The binder covers a largely helical surface of the KEOPS complex Pcc1-like subunit from Candidatus Thermoplasmatota, where a patch of leucines and alanines lies between aspartates and arginines.

Target sequence: MTVTATLRLEYASPDEAERIARTLAPDNQGYIQVTVSGNVILATATASTAGSLRHTLDDFLACLSLAERTGEVLK

Starting nanobody (VHH): QVKLQESGGGLVQPGGSLRLSCASSVPISSIDAMGWYRQAPGKQRELVAGISSRGRTMYADSVKGRFTISRDDAKNTVFLQMNSLTTEDTAVYYCNAPRRRGSTYEPYWGQGTQVTVSS

Structure prediction before any mutation:
């Protein structure tokens, strides 16, 4: 069967959420779906086991941290 | 401690290509993700491309289709292939590897390599 998790990521503005979502959007991954509504990104991860789900989430969050870091040093 | 060393920058004409390398002192398979950032004079450092330990790639809109990030785990190196360069790509390019510490990621940066695109 499948296990799923959804992350709700809320940003300061819709422009920021859209930028981050575009940076993260490889349509062909298959393990995680990313959608944007206003200033919110919803990311839904699906896996066959909790261990695999953890790996998918860790991978996504690592990439998210890179995308969020733009401009971080100078804010 | 992670040490990162960039190389491969230089002077190139518009339309040209360069390949940047980022060598890591630790196995890159142990690093969740690595990224290339650039900073042009008077501008903020911006993400150019990223790659996860599982091979997921990301690109800034300004470089999609022109730049390709890749990794070679045996060499502990991440690469950035830059094609169709324009003067707008002139910047210092930095490699970054965030490392997890508790609930946060601590960034490790290289020293940077200059890329100059000029006629």
């Amino acid at each position: 069967m499948t296990v799923t998790a959804t992350l709700r990521l809320e940003y300061a503005s819709p422009d920021e959420a859209e930028r981050i979502a575009r940076t993260l959007a490889p349509d062909n991954q298959g393990y995680i779906q990313v959608t944007v509504s206003g200033n919110v990104i919803l990311a839904t991860a699906t896996a066959s086991t909790a261990g695999s789900l953890r790996h998918t989430l860790d991978d996504f969050l690592a990439c998210l941290s890179l995308a969020e870091r733009t401009g971080e040093v100078l804010k | 401690q992670v040490k990162l060393q960039e190389s491969g920058g230089g002077l190139v004409q518009p339309g040209g290509s360069l390949r940047l390398s980022c060598a890591s002192s630790v196995p890159i398979s142990s690093i969740d993700a690595m990224g290339w950032y650039r900073q042009a004079p008077g501008k903020q450092r911006e993400l150019v491309a990223g790659i996860s330990s599982r091979g997921r790639t990301m690109y800034a809109d300004s470089v999609k289709g022109r730049f390709t990030i890749s990794r070679d785990d045996a060499k502990n190196t991440v690469f950035l292939q830059m094609n169709s360069l324009t003067t707008e790509d002139t910047a210092v390019y930095y490699c970054n590897a965030p490392r997890r510490r508790g609930s946060t990621y601590e960034p490790y940066w290289g020293q940077g390599t200059q890329v100059t695109v000029s006629s």

Numbering is sequential along each chain, and residues belong to the binder unless marked as the target's. At the start, Ala33, Leu47, Met58 and Pro98 surround target Leu66. CDR2 meets target Asp59, while framework Tyr37 and Trp109 rest against target Arg69. All structures, and all judgments of stronger, weaker or unchanged binding, are computed rather than measured. Each mutant is made from the incumbent, the best design so far.

Q: In CDR2, Ser52 hydrogen-bonds to target Asp59, and Arg54 to target His55. In CDR3, Asn96 grazes target Arg69 and Pro107 rests on it. How does S52A/R54L/N96R/P107V compare with the incumbent in predicted affinity?

A: It falls short, and no reliable pose emerges. Losing hydrogen-bonding groups or adding positive charge near target Arg69 could be responsible.

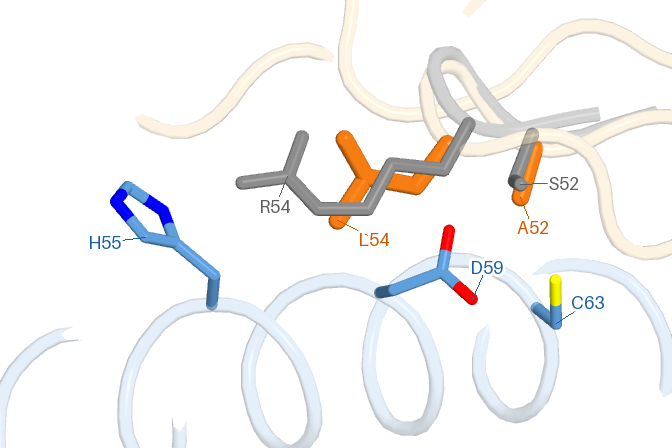
R54L and S52A overlaid on the incumbent's pose near target His55, Asp59 and Cys63, with old side chains gray, new ones orange and target residues blue. Each close-up shows one of several predicted models, with close polar atoms joined by dashes; the text follows the consensus of the predictions, so the two can differ.

Q: Arg54 contacts target His55 and Asp59, CDR1's Asp32 brushes target Ala62, and CDR3's Tyr105 skims target Arg69. For predicted binding, is D32E/R54Y/Y105S an upgrade or a downgrade?

A: Neither; a sideways move, so the incumbent stays. Tyr54 keeps the packing without the hydrogen bond, and Ser105 makes no lasting contact. This suggests that neither Arg54 nor Tyr105 is essential.

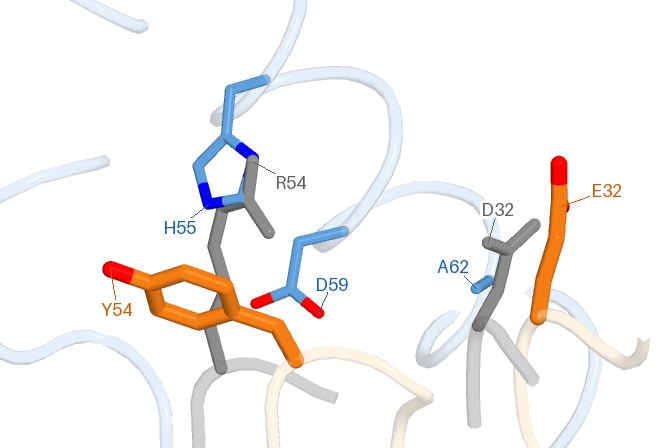
R54Y and D32E beside target His55, Asp59 and Ala62.

Q: Gly35 in CDR1 and Gly50 in CDR2 just reach target Leu66, while Pro107 lies against target Arg69. Does G35L/G50A/P107T help or hurt modelled binding?

A: It hurts badly, leaving the binder's placement uncertain. The glycines may leave room for target Leu66 that added side chains would take away.

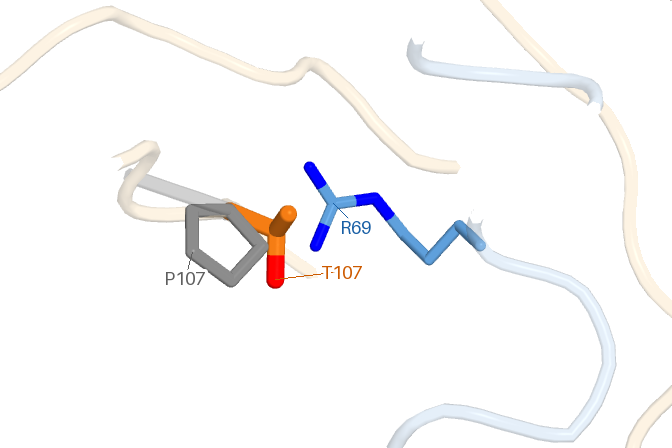
P107T overlaid on the incumbent's pose beside target Arg69.

Q: The Ser52 hydroxyl hydrogen-bonds to target Asp59. Does S52D improve predicted binding, or is it a liability?

A: It's a severe liability, with no dependable pose. Replacing a hydrogen-bond donor with a carboxylate probably sets two negative charges against each other.

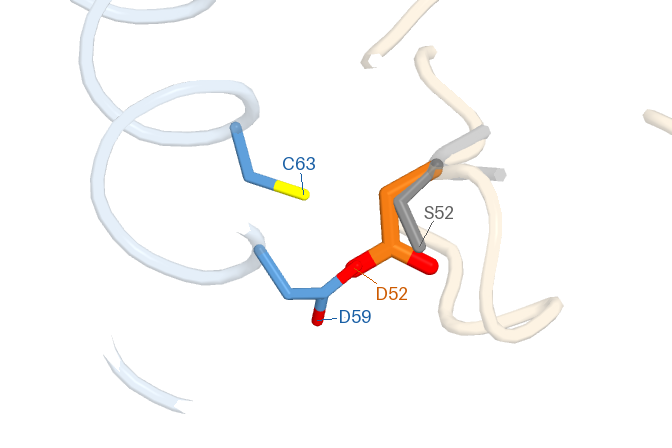
S52D overlaid on the incumbent's pose near target Asp59 and Cys63.

Q: CDR2's Ser53 has no stable partner, Arg54 contacts target His55 and Asp59, and Tyr105 grazes target Arg69. How does the computed affinity of S53K/R54L/Y105F compare with the incumbent's?

A: This mutant outperforms the incumbent and replaces it. Lys53 brushes target Asp59, which Leu54 both leans on and hydrogen-bonds through its backbone. Phe105 settles onto target Leu61, Ala62 and Ser65. A ring without a hydroxyl plausibly suits that mostly nonpolar patch, though no mutation can be credited alone.

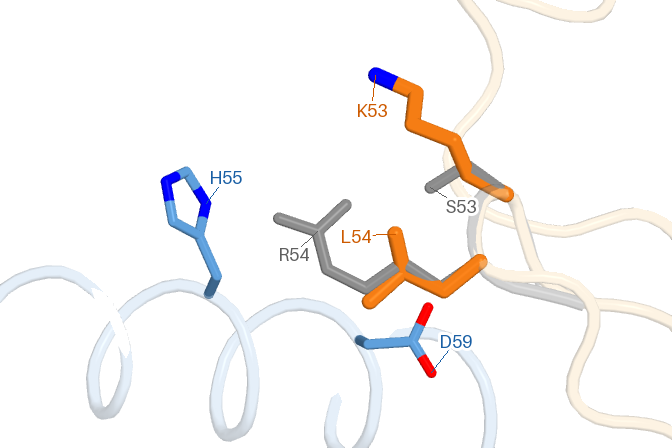
R54L and S53K beside target His55 and Asp59.

Q: Thr104 in CDR3 makes no consistent contact with the target. Is T104G a predicted upgrade or downgrade?

A: Neither, and the incumbent keeps its threonine. Gly104 also finds no partner, so this side chain probably contributes little.

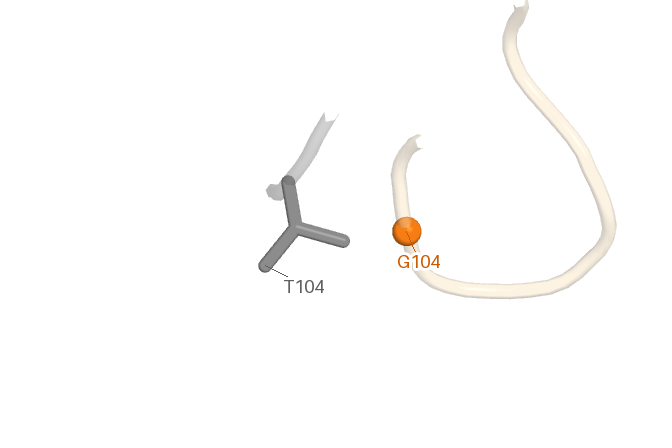
T104G, with no target residue close enough to draw.

Q: CDR1's Met34 and Gly35 skim target Leu66, CDR2's Tyr59 grazes target Thr23, and Phe105 covers target Leu61, Ala62 and Ser65. Does M34D/G35V/Y59W/F105Y help or hurt expected binding?

A: It hurts. The binder shifts, and Trp59 forms a backbone hydrogen bond with target Thr23, but Tyr105 retains only target Ala62. Ala33 loses its packing, and Tyr37 its hydrogen bond to the backbone of target Leu66. These central losses may outweigh the gains at the edge.

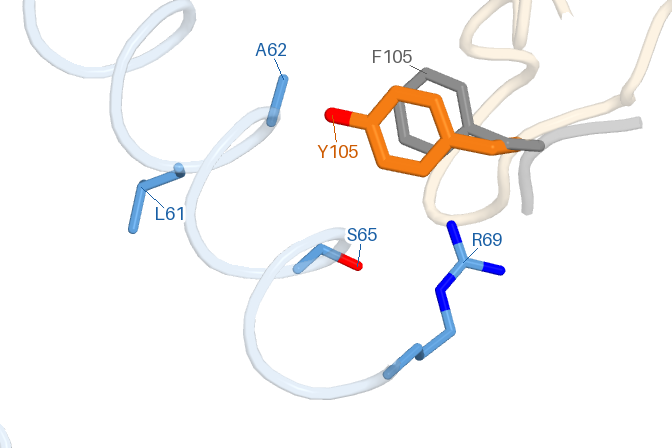
F105Y near target Leu61, Ala62, Ser65 and Arg69, with the old binder overlaid on the new pose.

Q: Asp32 brushes target Ala62. In CDR2, Ile51 grazes target Leu66, Arg56 now forms a salt bridge with target Asp59, and Thr57 lacks a steady partner. Does D32E/I51S/R56F/T57I improve modelled binding, or is it a liability?

A: It's a liability. In an altered pose, Glu32 pairs with target Arg69, and Phe56 lies against target Thr23, Leu66, Ala67 and Thr70. Losing the original salt bridge, or the normally buried Ile51, may cost more than these contacts repay.

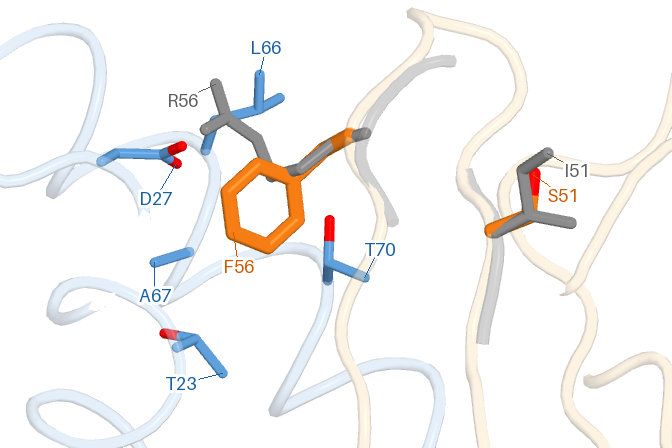
R56F and I51S near target Thr23, Asp27, Leu66, Ala67 and Thr70, with the old binder overlaid on the new pose.

Q: Gly35 and Asn96 lightly touch target Leu66, while Ser52 and Leu54 hydrogen-bond to target Asp59. How does G35F/S52Y/L54Y/N96E compare with the incumbent in predicted affinity?

A: It falls short. The binder moves: Phe35 and Glu96 engage target Arg69, and Tyr52 meets target Thr23, Cys63 and Leu66. Both hydrogen bonds to target Asp59 disappear, suggesting that the bulky rings do not all fit the original arrangement.

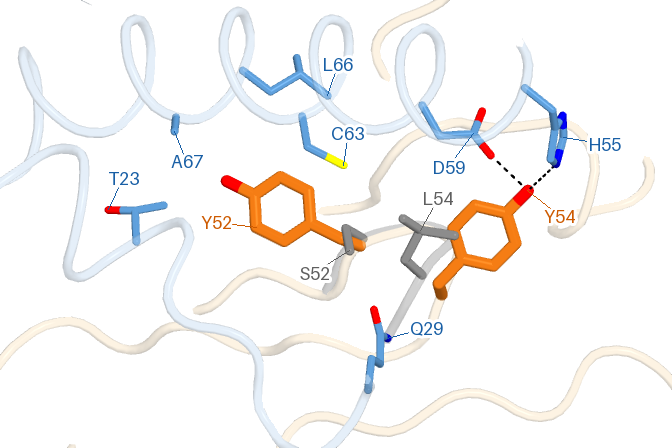
S52Y and L54Y near target Thr23, Asp59, Cys63 and Leu66, with the old binder overlaid on the new pose.

Q: Met58 in CDR2 rests on target Thr23, Cys63 and Leu66. Ser29, Gly55 and Ser103, one in each CDR, have no lasting contacts. For computed binding, is S29T/G55H/M58I/S103Y an upgrade or a downgrade?

A: An upgrade, and the new incumbent. Ile58 keeps those contacts and adds target Leu24, while the other new residues stay off the interface. Framework Lys64 gains a hydrogen bond to the backbone of target Arg22, though a few contacts elsewhere lapse. Branched isoleucine may fit this nonpolar spot better, but its effect is not isolated.

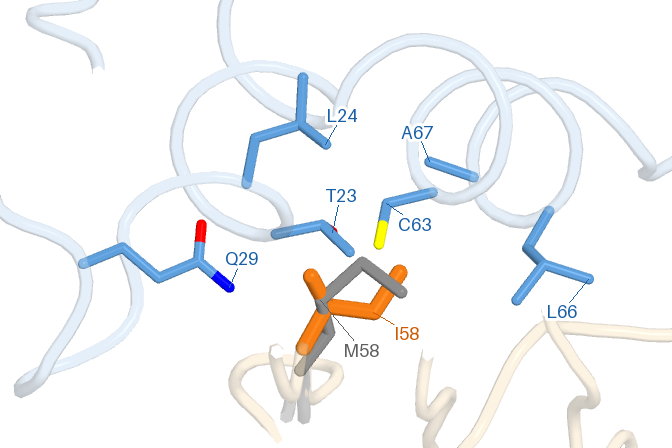
M58I among target Thr23, Leu24, Cys63 and Leu66.

Q: Gly50 and Asn96 skim target Leu66, Tyr59 grazes target Arg22 and Thr23, and CDR3's Arg100 just reaches target Asp58. Does G50L/Y59W/N96D/R100G help or hurt predicted binding?

A: It hurts greatly. Asp96 forms a salt bridge with target Arg69 and Leu50 presses on target Cys63 and Leu66, but Ala33 and Leu47 lose their hold on that leucine. The larger residue at 50 may crowd them out.

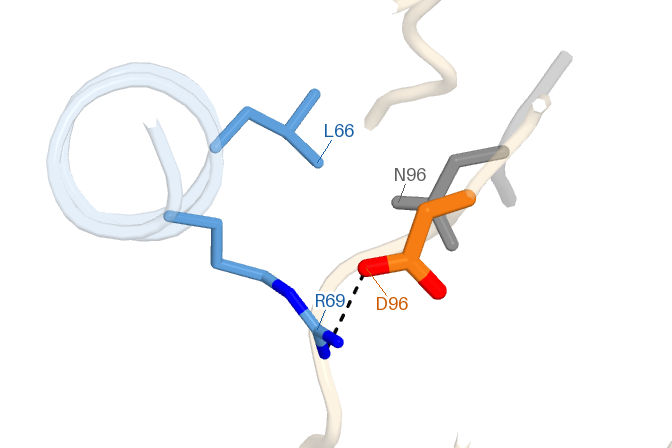
N96D beside target Leu66 and Arg69.

Q: Asp32 brushes target Asp59 and Ala62, the Thr57 backbone now hydrogen-bonds to target Gln29, and Tyr59 skims target Arg22 and Thr23. Does D32W/T57G/Y59F improve expected binding, or is it a liability?

A: It's a major liability. Trp32 leans on target Asp58, Phe59 remains marginal, and Gly57 loses the hydrogen bond. Glycine might loosen CDR2, but the contacts do not explain so large a drop.

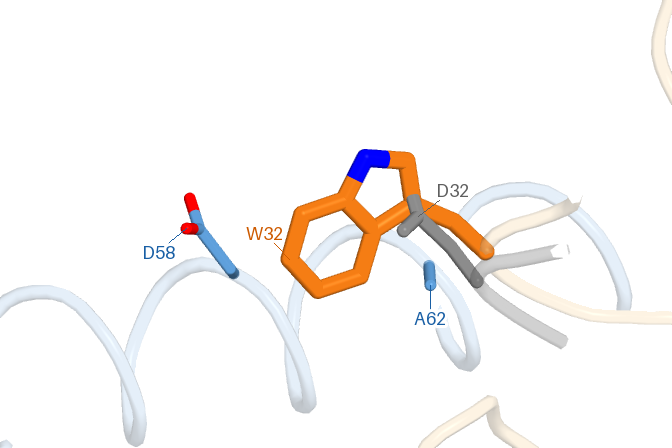
D32W beside target Asp58 and Ala62.

Q: Pro98 in CDR3 sits against target Leu66. How does P98A compare with the incumbent in modelled affinity?

A: It outperforms the incumbent and takes its place. Ala98 only grazes target Ser65 and Leu66, yet Phe105 regains target Leu61 and adds a backbone hydrogen bond to target Arg69. Leu54 also recovers its bond to target Asp59. Removing the rigid proline ring probably lets the loops settle more favorably.

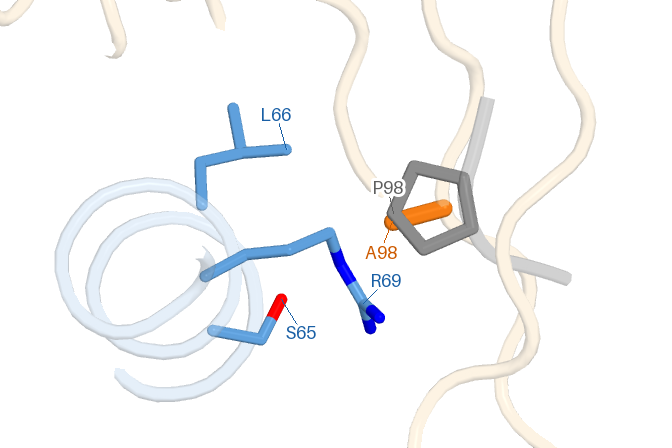
P98A near target Ser65, Leu66 and Arg69.

Q: Ala33 in CDR1 nestles against target Ala62 and Leu66, Ser52 bonds to target Asp59, and Phe105 covers target Leu61, Ala62 and Ser65. For predicted binding, is A33Y/S52R/F105V an upgrade or a downgrade?

A: A steep downgrade, with no trustworthy pose. Two small contact residues become bulky while a ring is removed, so crowding and lost packing are both plausible.

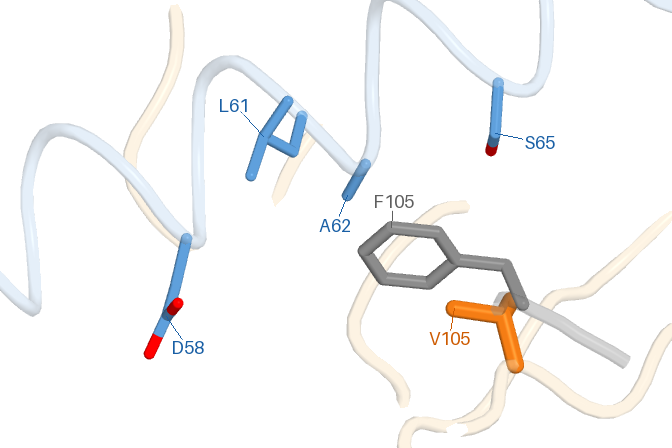
F105V overlaid on the incumbent's pose near target Asp58, Leu61, Ala62 and Ser65.

Q: Ser52 donates a hydrogen bond to target Asp59. Does S52T help or hurt computed binding?

A: It hurts. Thr52 keeps the bond and even adds packing against the same aspartate, so the contacts offer no explanation. The extra methyl group may strain a close fit.

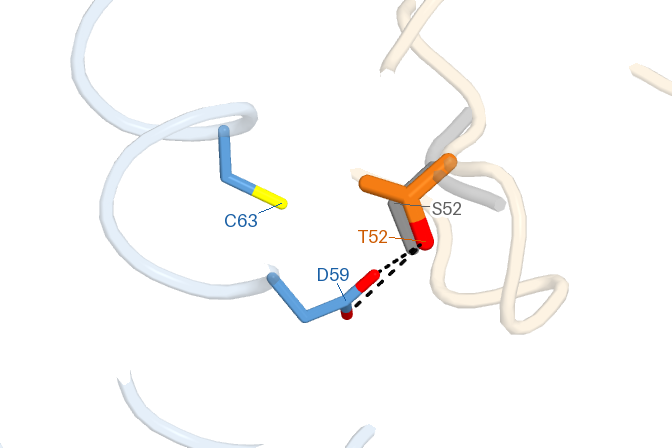
S52T beside target Asp59 and Cys63.

Q: Gly35 and Ala98 graze target Leu66, Arg56 now rests on target Asp27 and Cys63, and Phe105 contacts target Leu61, Ala62, Ser65 and Arg69. Does G35P/R56Q/A98S/F105Y improve predicted binding, or is it a liability?

A: It's a serious liability. Pro35 presses on target Leu66, but Gln56 and Ser98 make only glancing contacts, and Tyr105 keeps just target Ala62. Reduced packing at 56 and 105 may contribute, as may backbone distortion from the proline.

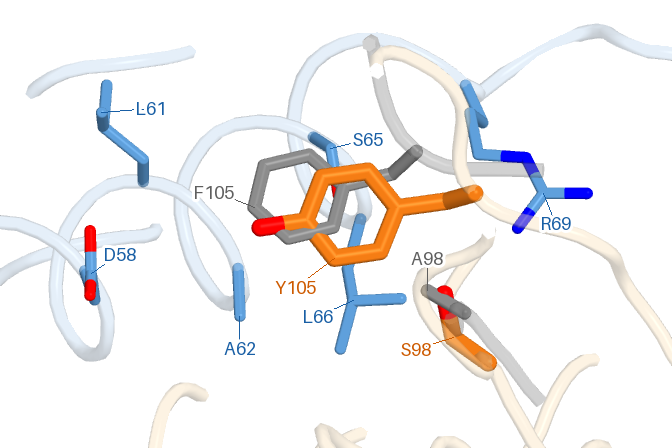
F105Y and A98S near target Leu61, Ala62, Ser65, Leu66 and Arg69.

The best design carries S29T/S53K/R54L/G55H/M58I/P98A/S103Y/Y105F. It is predicted to bind far better than the starting nanobody, through a confidently modelled interface.

Final sequence: QVKLQESGGGLVQPGGSLRLSCASSVPITSIDAMGWYRQAPGKQRELVAGISKLHRTIYADSVKGRFTISRDDAKNTVFLQMNSLTTEDTAVYYCNAARRRGYTFEPYWGQGTQVTVSS

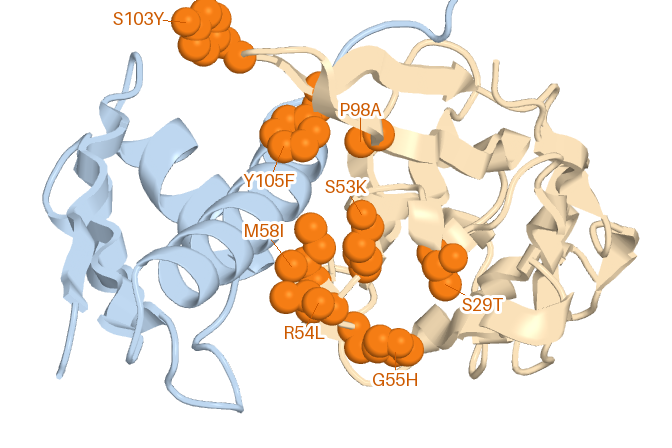
The whole final complex, with the target pale blue, the binder pale orange and side chains that differ from the start as orange spheres.

The predictions favor a close, nonpolar fit at the center of this surface. Ala33, Tyr37 and Leu47 surround target Leu66, Ile58 meets target Leu24 and Cys63, and Phe105 covers target Leu61 and Ala62. Alanine is preferred to proline at 98. Support for isoleucine at 58, and for phenylalanine over tyrosine at 105, comes only from combined mutations.

Around that center, the predictions favor a small hydrogen-bond donor, Ser52, joining the Leu54 backbone at target Asp59, with Arg56 packed nearby. Asp61 pairs with target Arg22 and Arg100 with target Asp58, while Pro107 and Trp109 rest against target Arg69.

The changes to avoid are negative charge or extra bulk at 52 and, less certainly, larger residues in place of Ala33, Gly35 or Gly50. New salt bridges or aromatic contacts bring no predicted gain in mutants that also disturb the fit around target Leu66 and Asp59.